A minibinder against the flagellar secretion chaperone FliS

The starting design was a 64-residue, three-helix minibinder that lay against FliS mainly through its first two helices.

Target sequence: MNAMRALSQYQKVDSHAQTSEATPHRLVQMLMQGSLDRMAQAKGALSRGQVAQKGEMLGKAVAIIGGLRQGLDPSKTANEKSVKDLDDLYAYMSGRLTEANIKNDPQLIDEVARLMITVKSGWDAIANHDSALPA

Starting design: SALKILMDLIKIFVAFSGLTEEEALKLVDDAVDEFVKETGLDLTEEEIKEFKKEVKKEVRKIFP

Computed backbone of the complex, before any changes:
């Protein structure tokens, strides 16, 4: 839902028609999966000694998490605490990936991947049962 | 914890979803069951029931 607001803002600034056709829930799911794919690619590159590729993949994962954060609107909602808690989690994830990149530490990549899997599982569970989504 | 994350996601989603209170409470039941199934959390039926009750209590606060 919060990514819906960020995507709406981005669509207003960038009027490329392609992004306006995706449902907000699907776009959030795609972003979360994309970050997981980038983390997996970074870990694979690291295991093969491909430091430049690893850095590129981690950078993309951090950018995707940044997009998810942009989708959060902490301002005027009854759920300000929940929005802040999720934003804090995303900030933690970004910081840990940045540390993983500096240290070439695959365990930190795994930590963030597990957190993102948990978040995505929650979002998928909600999205799969939202009456507003097609069956 | 994983349950805390789900609670926060449900509250955020419901606040912006346009669902009625009844629809939101139904969503809680379905989303919690699906989440436990997908994640493989080792929770008893009683723990799941108590968590659903807690989530519904928080969700009701969103509606006037």
């Amino acid at each position: 839902m919060n990514a819906m607001r960020a995507l709406s803002q981005y669509q207003k600034v960038d009027s490329h028609a392609q992004t306006s056709e995706a449902t907000p829930h699907r776009l959030v799911q795609m972003l979360m999966q994309g970050s997981l794919d980038r983390m997996a690619q970074a870990k694979g590159a690291l295991s093969r000694g491909q430091v430049a590729q690893k850095g590129e993949m981690l950078g993309k994962a951090v950018a995707i998490i940044g997009g998810l954060r942009q989708g959060l609107d902490p301002s005027k909602t009854a759920n300000e605490k929940s929005v802040k808690d999720l934003d804090d989690l995303y900030a933690y994830m970004s910081g840990r990936l940045t540390e993983a990149n500096i240290k070439n530490d695959p365990q930190l990549i795994d930590e963030v991947a597990r957190l993102m899997i948990t978040v995505k599982s929650g979002w998928d569970a909600i999205a799969n049962h939202d009456s507003a989504l097609p069956a | 914890s994983a349950l805390k994350i789900l609670m926060d996601l449900i509250k955020i989603f419901v606040a912006f979803s346009g669902l009625t209170e009844e629809e939101a409470l139904k969503l809680v039941d379905d989303a919690v069951d699906e989440f436990v199934k997908e994640t493989g959390l080792d929770l008893t039926e009683e723990e799941i029931k108590e968590f659903k009750k807690e989530v519904k209590k928080e969700v009701r606060k969103i509606f006037p």

On binder helix 1, I5, L9 and I12 covered a largely nonpolar surface including target V83, L86, L89 and V119, flanked by binder K4 and D8 near target D85 and binder F13 against target W123. Helix 2 followed the target from S121 to H129. All structures and effects on binding here come from computation, not experiment. Each variant was built on the template, meaning the best design up to that point.

1. As for D8H+A15Q, the binder ended up with weaker predicted binding. D8 had hydrogen-bonded to target S82, while A15 had only grazed target N79. The variant could not be placed reliably on FliS, and the effects of the two substitutions could not be separated.

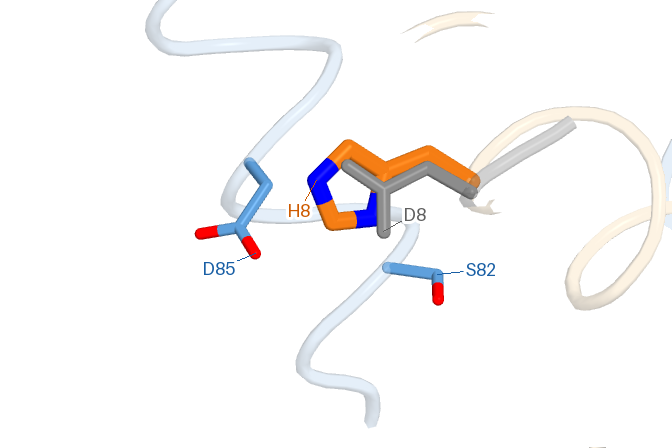
D8H beside target S82 and D85, with the old side chain gray, the new one orange and target residues blue. Each close-up shows one of several predicted models, with close polar atoms joined by dashes; the text follows the consensus of the predictions, so the two can differ.

2. As a result of I5K, much predicted affinity was lost. I5 had rested against target L89, T118 and V119, and no dependable binding mode emerged with lysine. Burying a charge in this mostly nonpolar patch was probably costly.

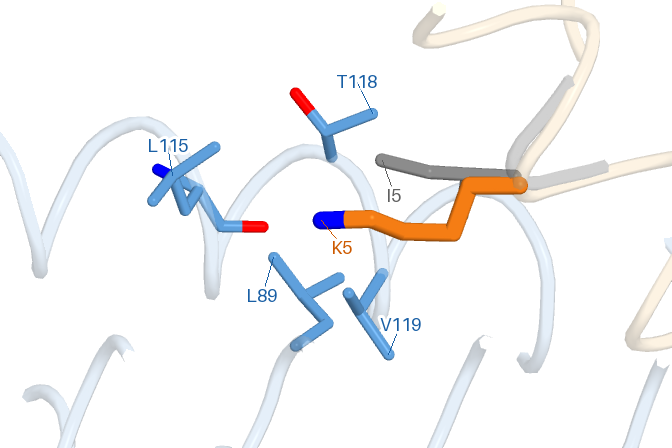
I5K overlaid on the template's pose, near target L89, T118 and V119.

3. Versus the template, K11S+A31L was predicted to be a far weaker binder. K11 had touched target N79 and formed a backbone hydrogen bond with it, and A31 had sat against target I126. The variant's placement was uncertain. Leucine may have crowded a tight spot, although shortening K11 could also have mattered.

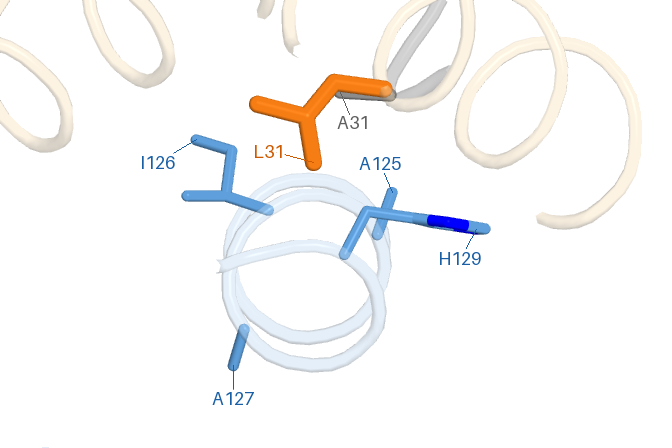
A31L overlaid on the template's pose, near target A125, I126 and H129.

4. With F13N, the modelled binder greatly underperformed the template. F13 had contacted target H25, W123, I126 and D130. Asparagine gave no clear bound arrangement, presumably because a small amide could not replace the ring's broad packing surface.

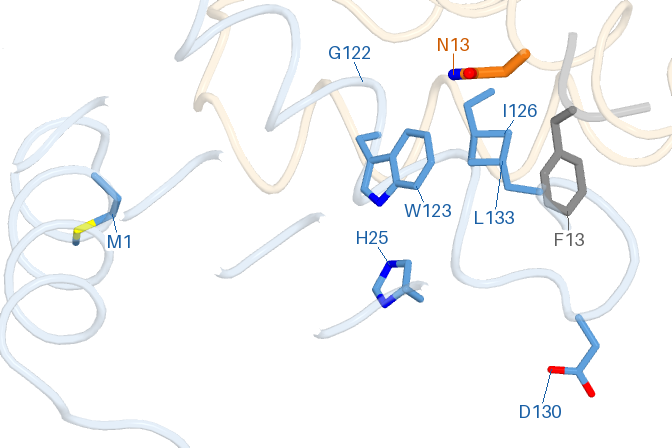
F13N among target H25, W123, I126 and D130.

5. Modelling I5Y suggested much poorer binding. Isoleucine's packing with target L89, T118 and V119 gave way to an ill-defined complex. Since lysine had also fared badly, this site seemed to prefer a compact aliphatic side chain.

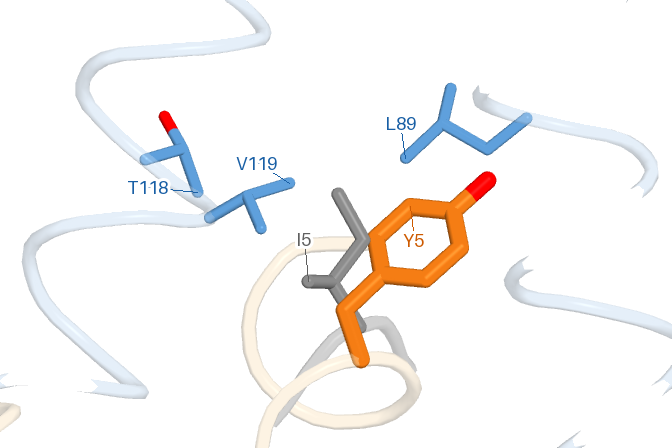
I5Y beside target L89, T118 and V119.

6. F35D amounted to a large downgrade in predicted binding. F35 had lain over target S121 and G122, where glycine leaves the helix backbone open to a flat ring. Aspartate, short and charged, was probably a poor cover for that surface, and the variant had no trustworthy placement.

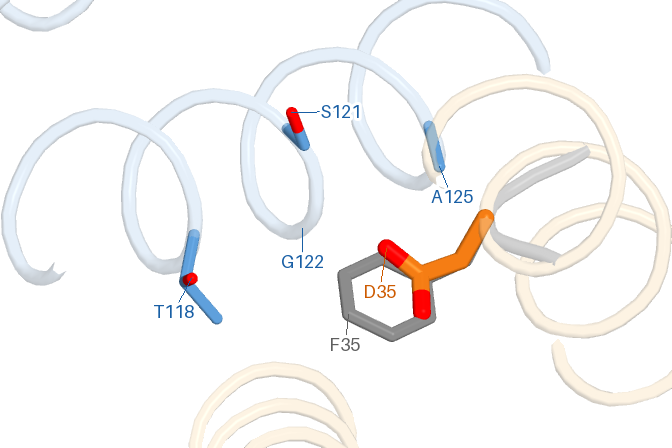
F35D overlaid on the template's pose, near target S121 and G122.

7. As for F35I, computed binding ended up far worse. Isoleucine kept the position nonpolar, yet it too yielded no settled complex. The contact with target S121 and G122 therefore appeared to depend on phenylalanine's reach or flatness.

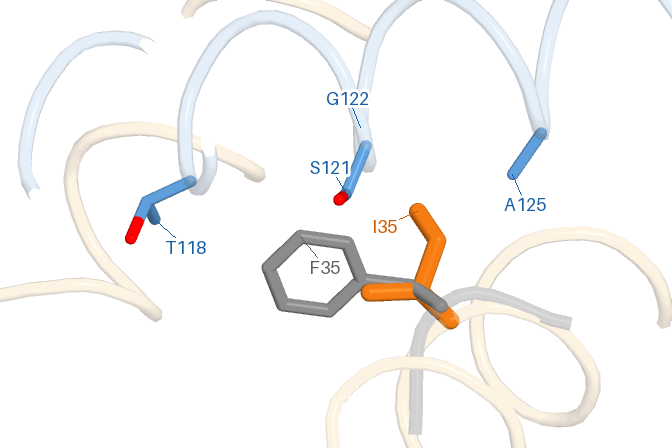
F35I beside target T118, S121, G122 and A125.

8. As a result of F13Y, much predicted affinity was gained. Tyrosine kept the ring's contacts with target H25, W123, I126 and D130 and added a hydrogen bond to D130. That bond plausibly outweighed the loss of K11's backbone hydrogen bond and I62's packing, both to target N79. This variant became the template.

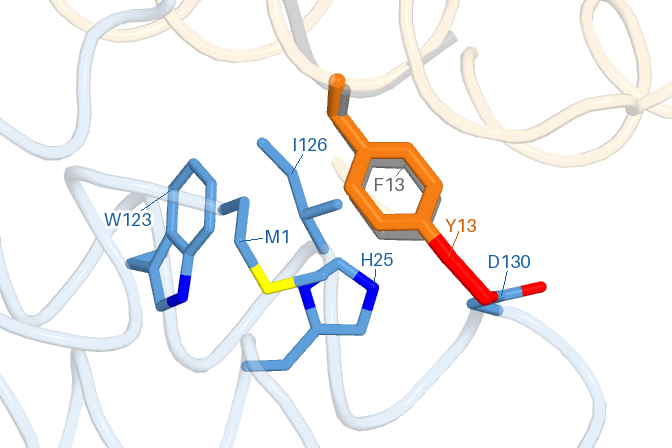
F13Y among target H25, W123, I126 and D130.

9. Versus the new template, Y13R was expected to bind far more weakly. Arginine could in principle have paired with target D130, but no reliable complex formed in the model. As with asparagine, polar groups apparently could not make up for aromatic packing against target H25, W123 and I126.

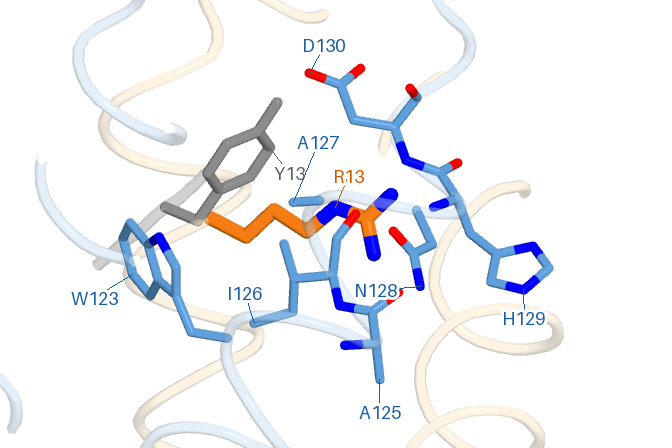
Y13R overlaid on the template's pose, near target W123, I126 and D130.

10. With G18P+A31F, the modelled binder fell far short of the template. G18 had sat in a loop without lasting target contact, and A31 against target I126. The new contacts could not be established. Both larger residues tried at position 31 were consistent with crowding, but neither came alone, and here proline could have strained the loop.

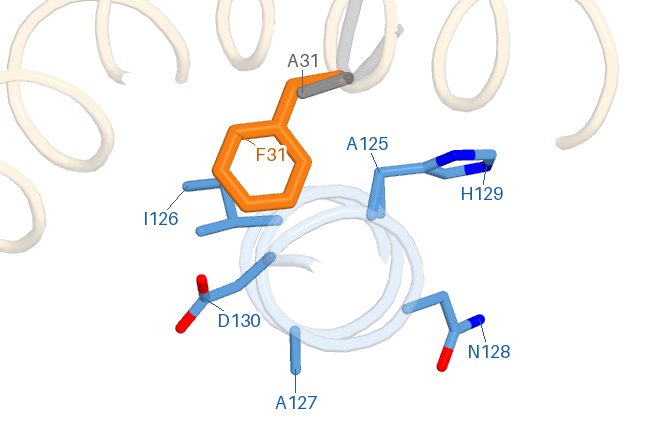
A31F overlaid on the template's pose, near target A125, I126 and H129.

11. Modelling E38K suggested much better binding. E38 had no persistent target contact in the template, though in the starting design it had lain near the like-charged target D124. Lysine formed a salt bridge with D124 and leaned on target S121, so matching the local charge was the likely benefit. E38K was carried forward with F13Y.

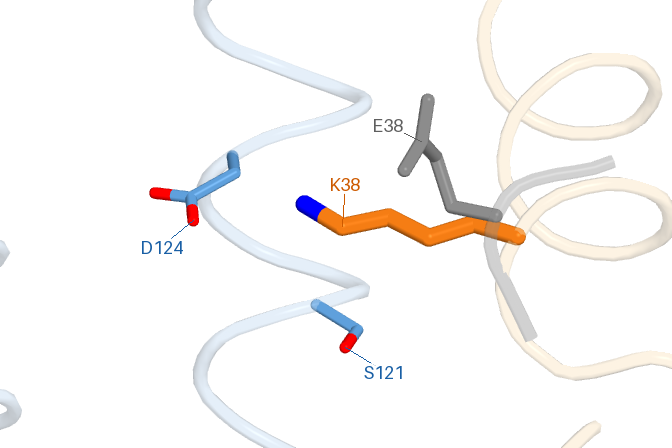
E38K beside target S121 and D124.

12. D8A was a large downgrade in computed binding. Alanine still touched target S82 but could not keep aspartate's hydrogen bond to it. Binder K4 also lost its salt bridge with target D85, and binder L9 its contact with target L86. These losses seemed to exceed any relief from ending the like-charge approaches of D8 to target D85 and K4 to target K81.

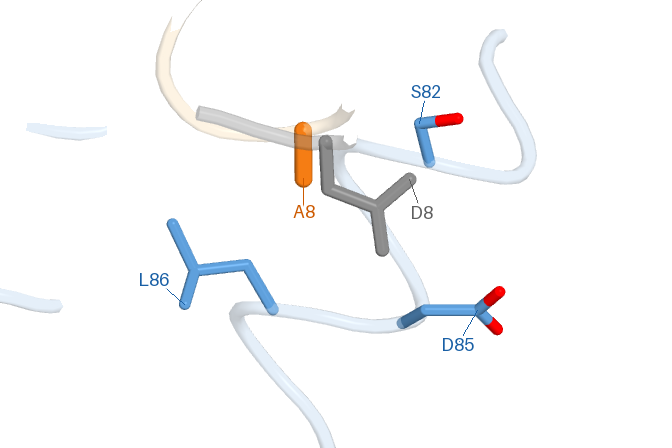
D8A beside target S82, D85 and L86.

13. As for K4E+L9S, predicted binding ended up much worse. K4 had paired with target D85, and L9 had nestled among target L86, V119, G122 and W123. The variant lacked a convincing bound position. Repulsion from D85, the loss of central nonpolar bulk, or both could have been responsible.

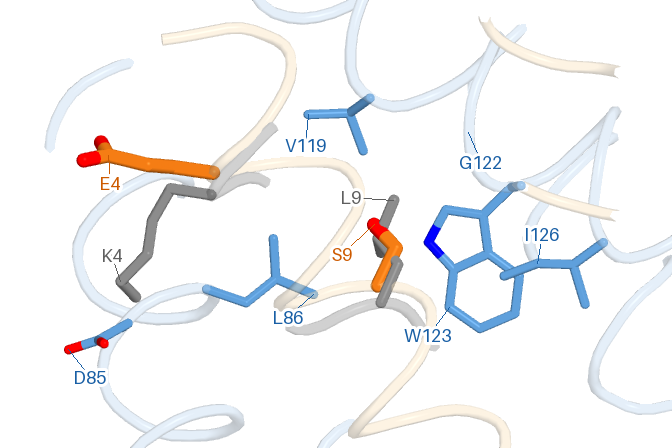
K4E+L9S near target D85, L86, V119, G122 and W123.

14. As a result of I12L, predicted affinity dropped sharply. I12 had contacted target S82, V83 and L86, whereas leucine kept only L86 and reached target L72. Binder D8 meanwhile gained packing with target D85 and L86. As the two side chains are isomers, shape was the likely issue, with isoleucine's branching better suited to S82 and V83.

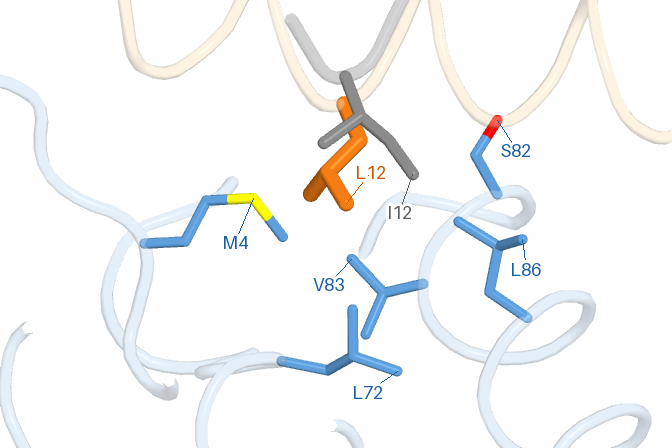
I12L among target L72, S82, V83 and L86.

15. Versus the template, D8L+L9K was by far the weaker binder in the model. It removed the group that hydrogen-bonded to target S82 and put a charge where L9 had met target L86, V119, G122 and W123. Either could have done the damage, and the bound geometry remained unresolved.

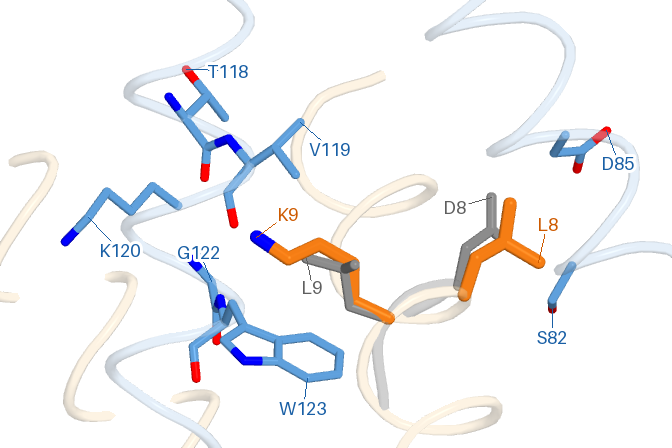
D8L+L9K overlaid on the template's pose, near target S82, D85, V119 and W123.

16. With L6K+D8H, the binder was predicted to underperform the template badly. L6 had sat against target G122, and D8 had bonded to target S82. The variant could not be positioned with confidence. Lysine probably suited that close contact poorly, but D8H, never tested alone, may have contributed.

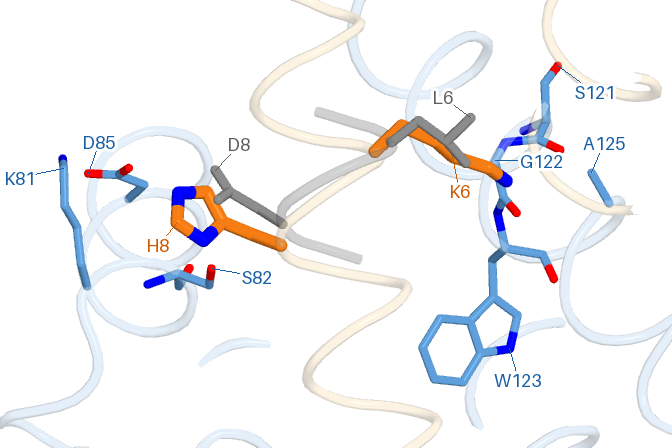
L6K+D8H overlaid on the template's pose, near target S82, D85 and G122.

17. Modelling F16N+K53E suggested better binding. Neither position 16 on helix 1 nor position 53 on helix 3 touched the target consistently, before or after. Elsewhere, binder L9 lost contact with target L86, and binder L27 with target H129. The contacts did not explain the gain, and neither substitution could be credited alone. Both entered the template.

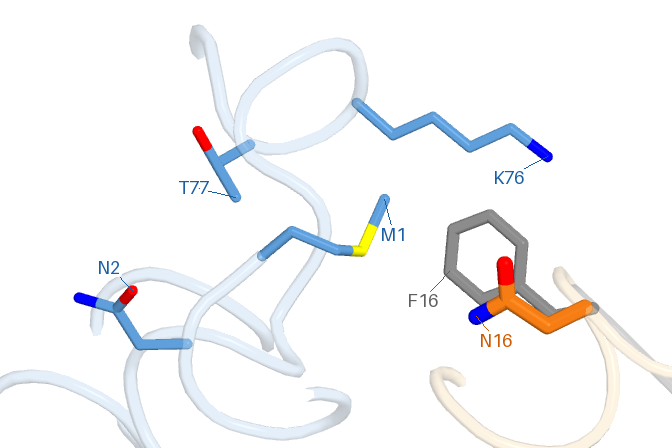
F16N near target M1, N2, K76 and T77.

18. E34K was roughly neutral for predicted binding. Glutamate and lysine both rested on target A125, suggesting that this contact cared little about the charge at the side chain's tip. The template kept E34.

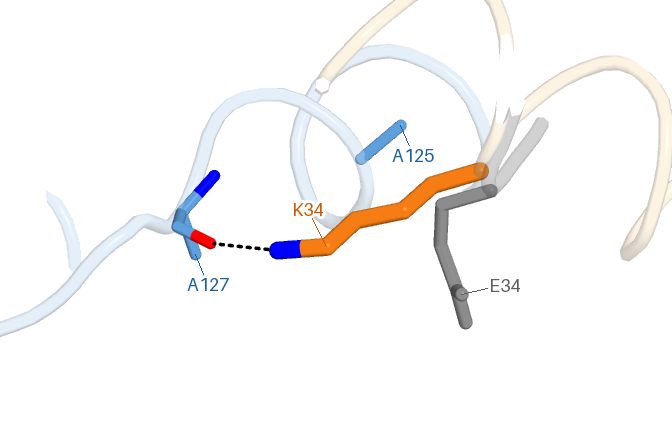
E34K beside target A125 and A127.

The best design overall was F13Y+F16N+E38K+K53E, with a confidently modelled interface and far better predicted binding than the start.

Final design: SALKILMDLIKIYVANSGLTEEEALKLVDDAVDEFVKKTGLDLTEEEIKEFKEEVKKEVRKIFP

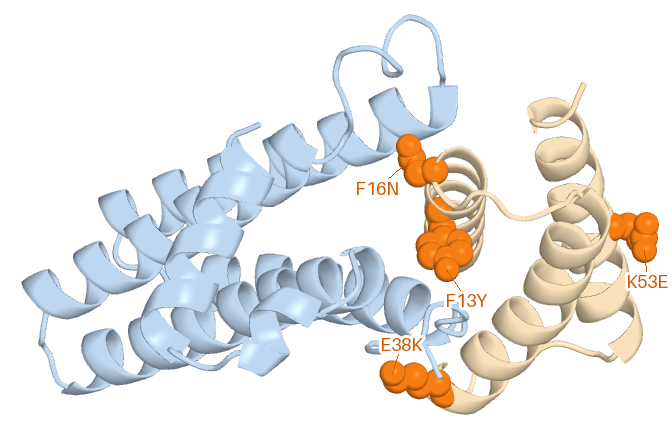
The whole final complex, with FliS pale blue, the binder pale orange and the side chains that differ from the start as orange spheres.

Against FliS, the predictions favored a closely fitted aliphatic core on binder helix 1: I5 against target L89 and V119, L9 against target V119, G122 and W123, and I12 against target L72, S82, V83 and L86. They favored aromatic rings at binder position 35, over target S121 and G122, and at position 13, against target H25, W123 and I126. Tyrosine did best at 13, although its hydrogen bond to target D130 was absent from the final model. Around this core, they favored binder D8 hydrogen-bonding to target S82 and binder K38 pairing with target D124, while binder K4 retained its salt bridge to target D85.

The models argued against charge or a large ring at binder position 5, leucine at 12, removing the ring at 13 or 35, and giving up the hydrogen bond at 8. On the weaker evidence of paired substitutions, they also discouraged polar or charged residues at 6 and 9, and bulky ones at 31.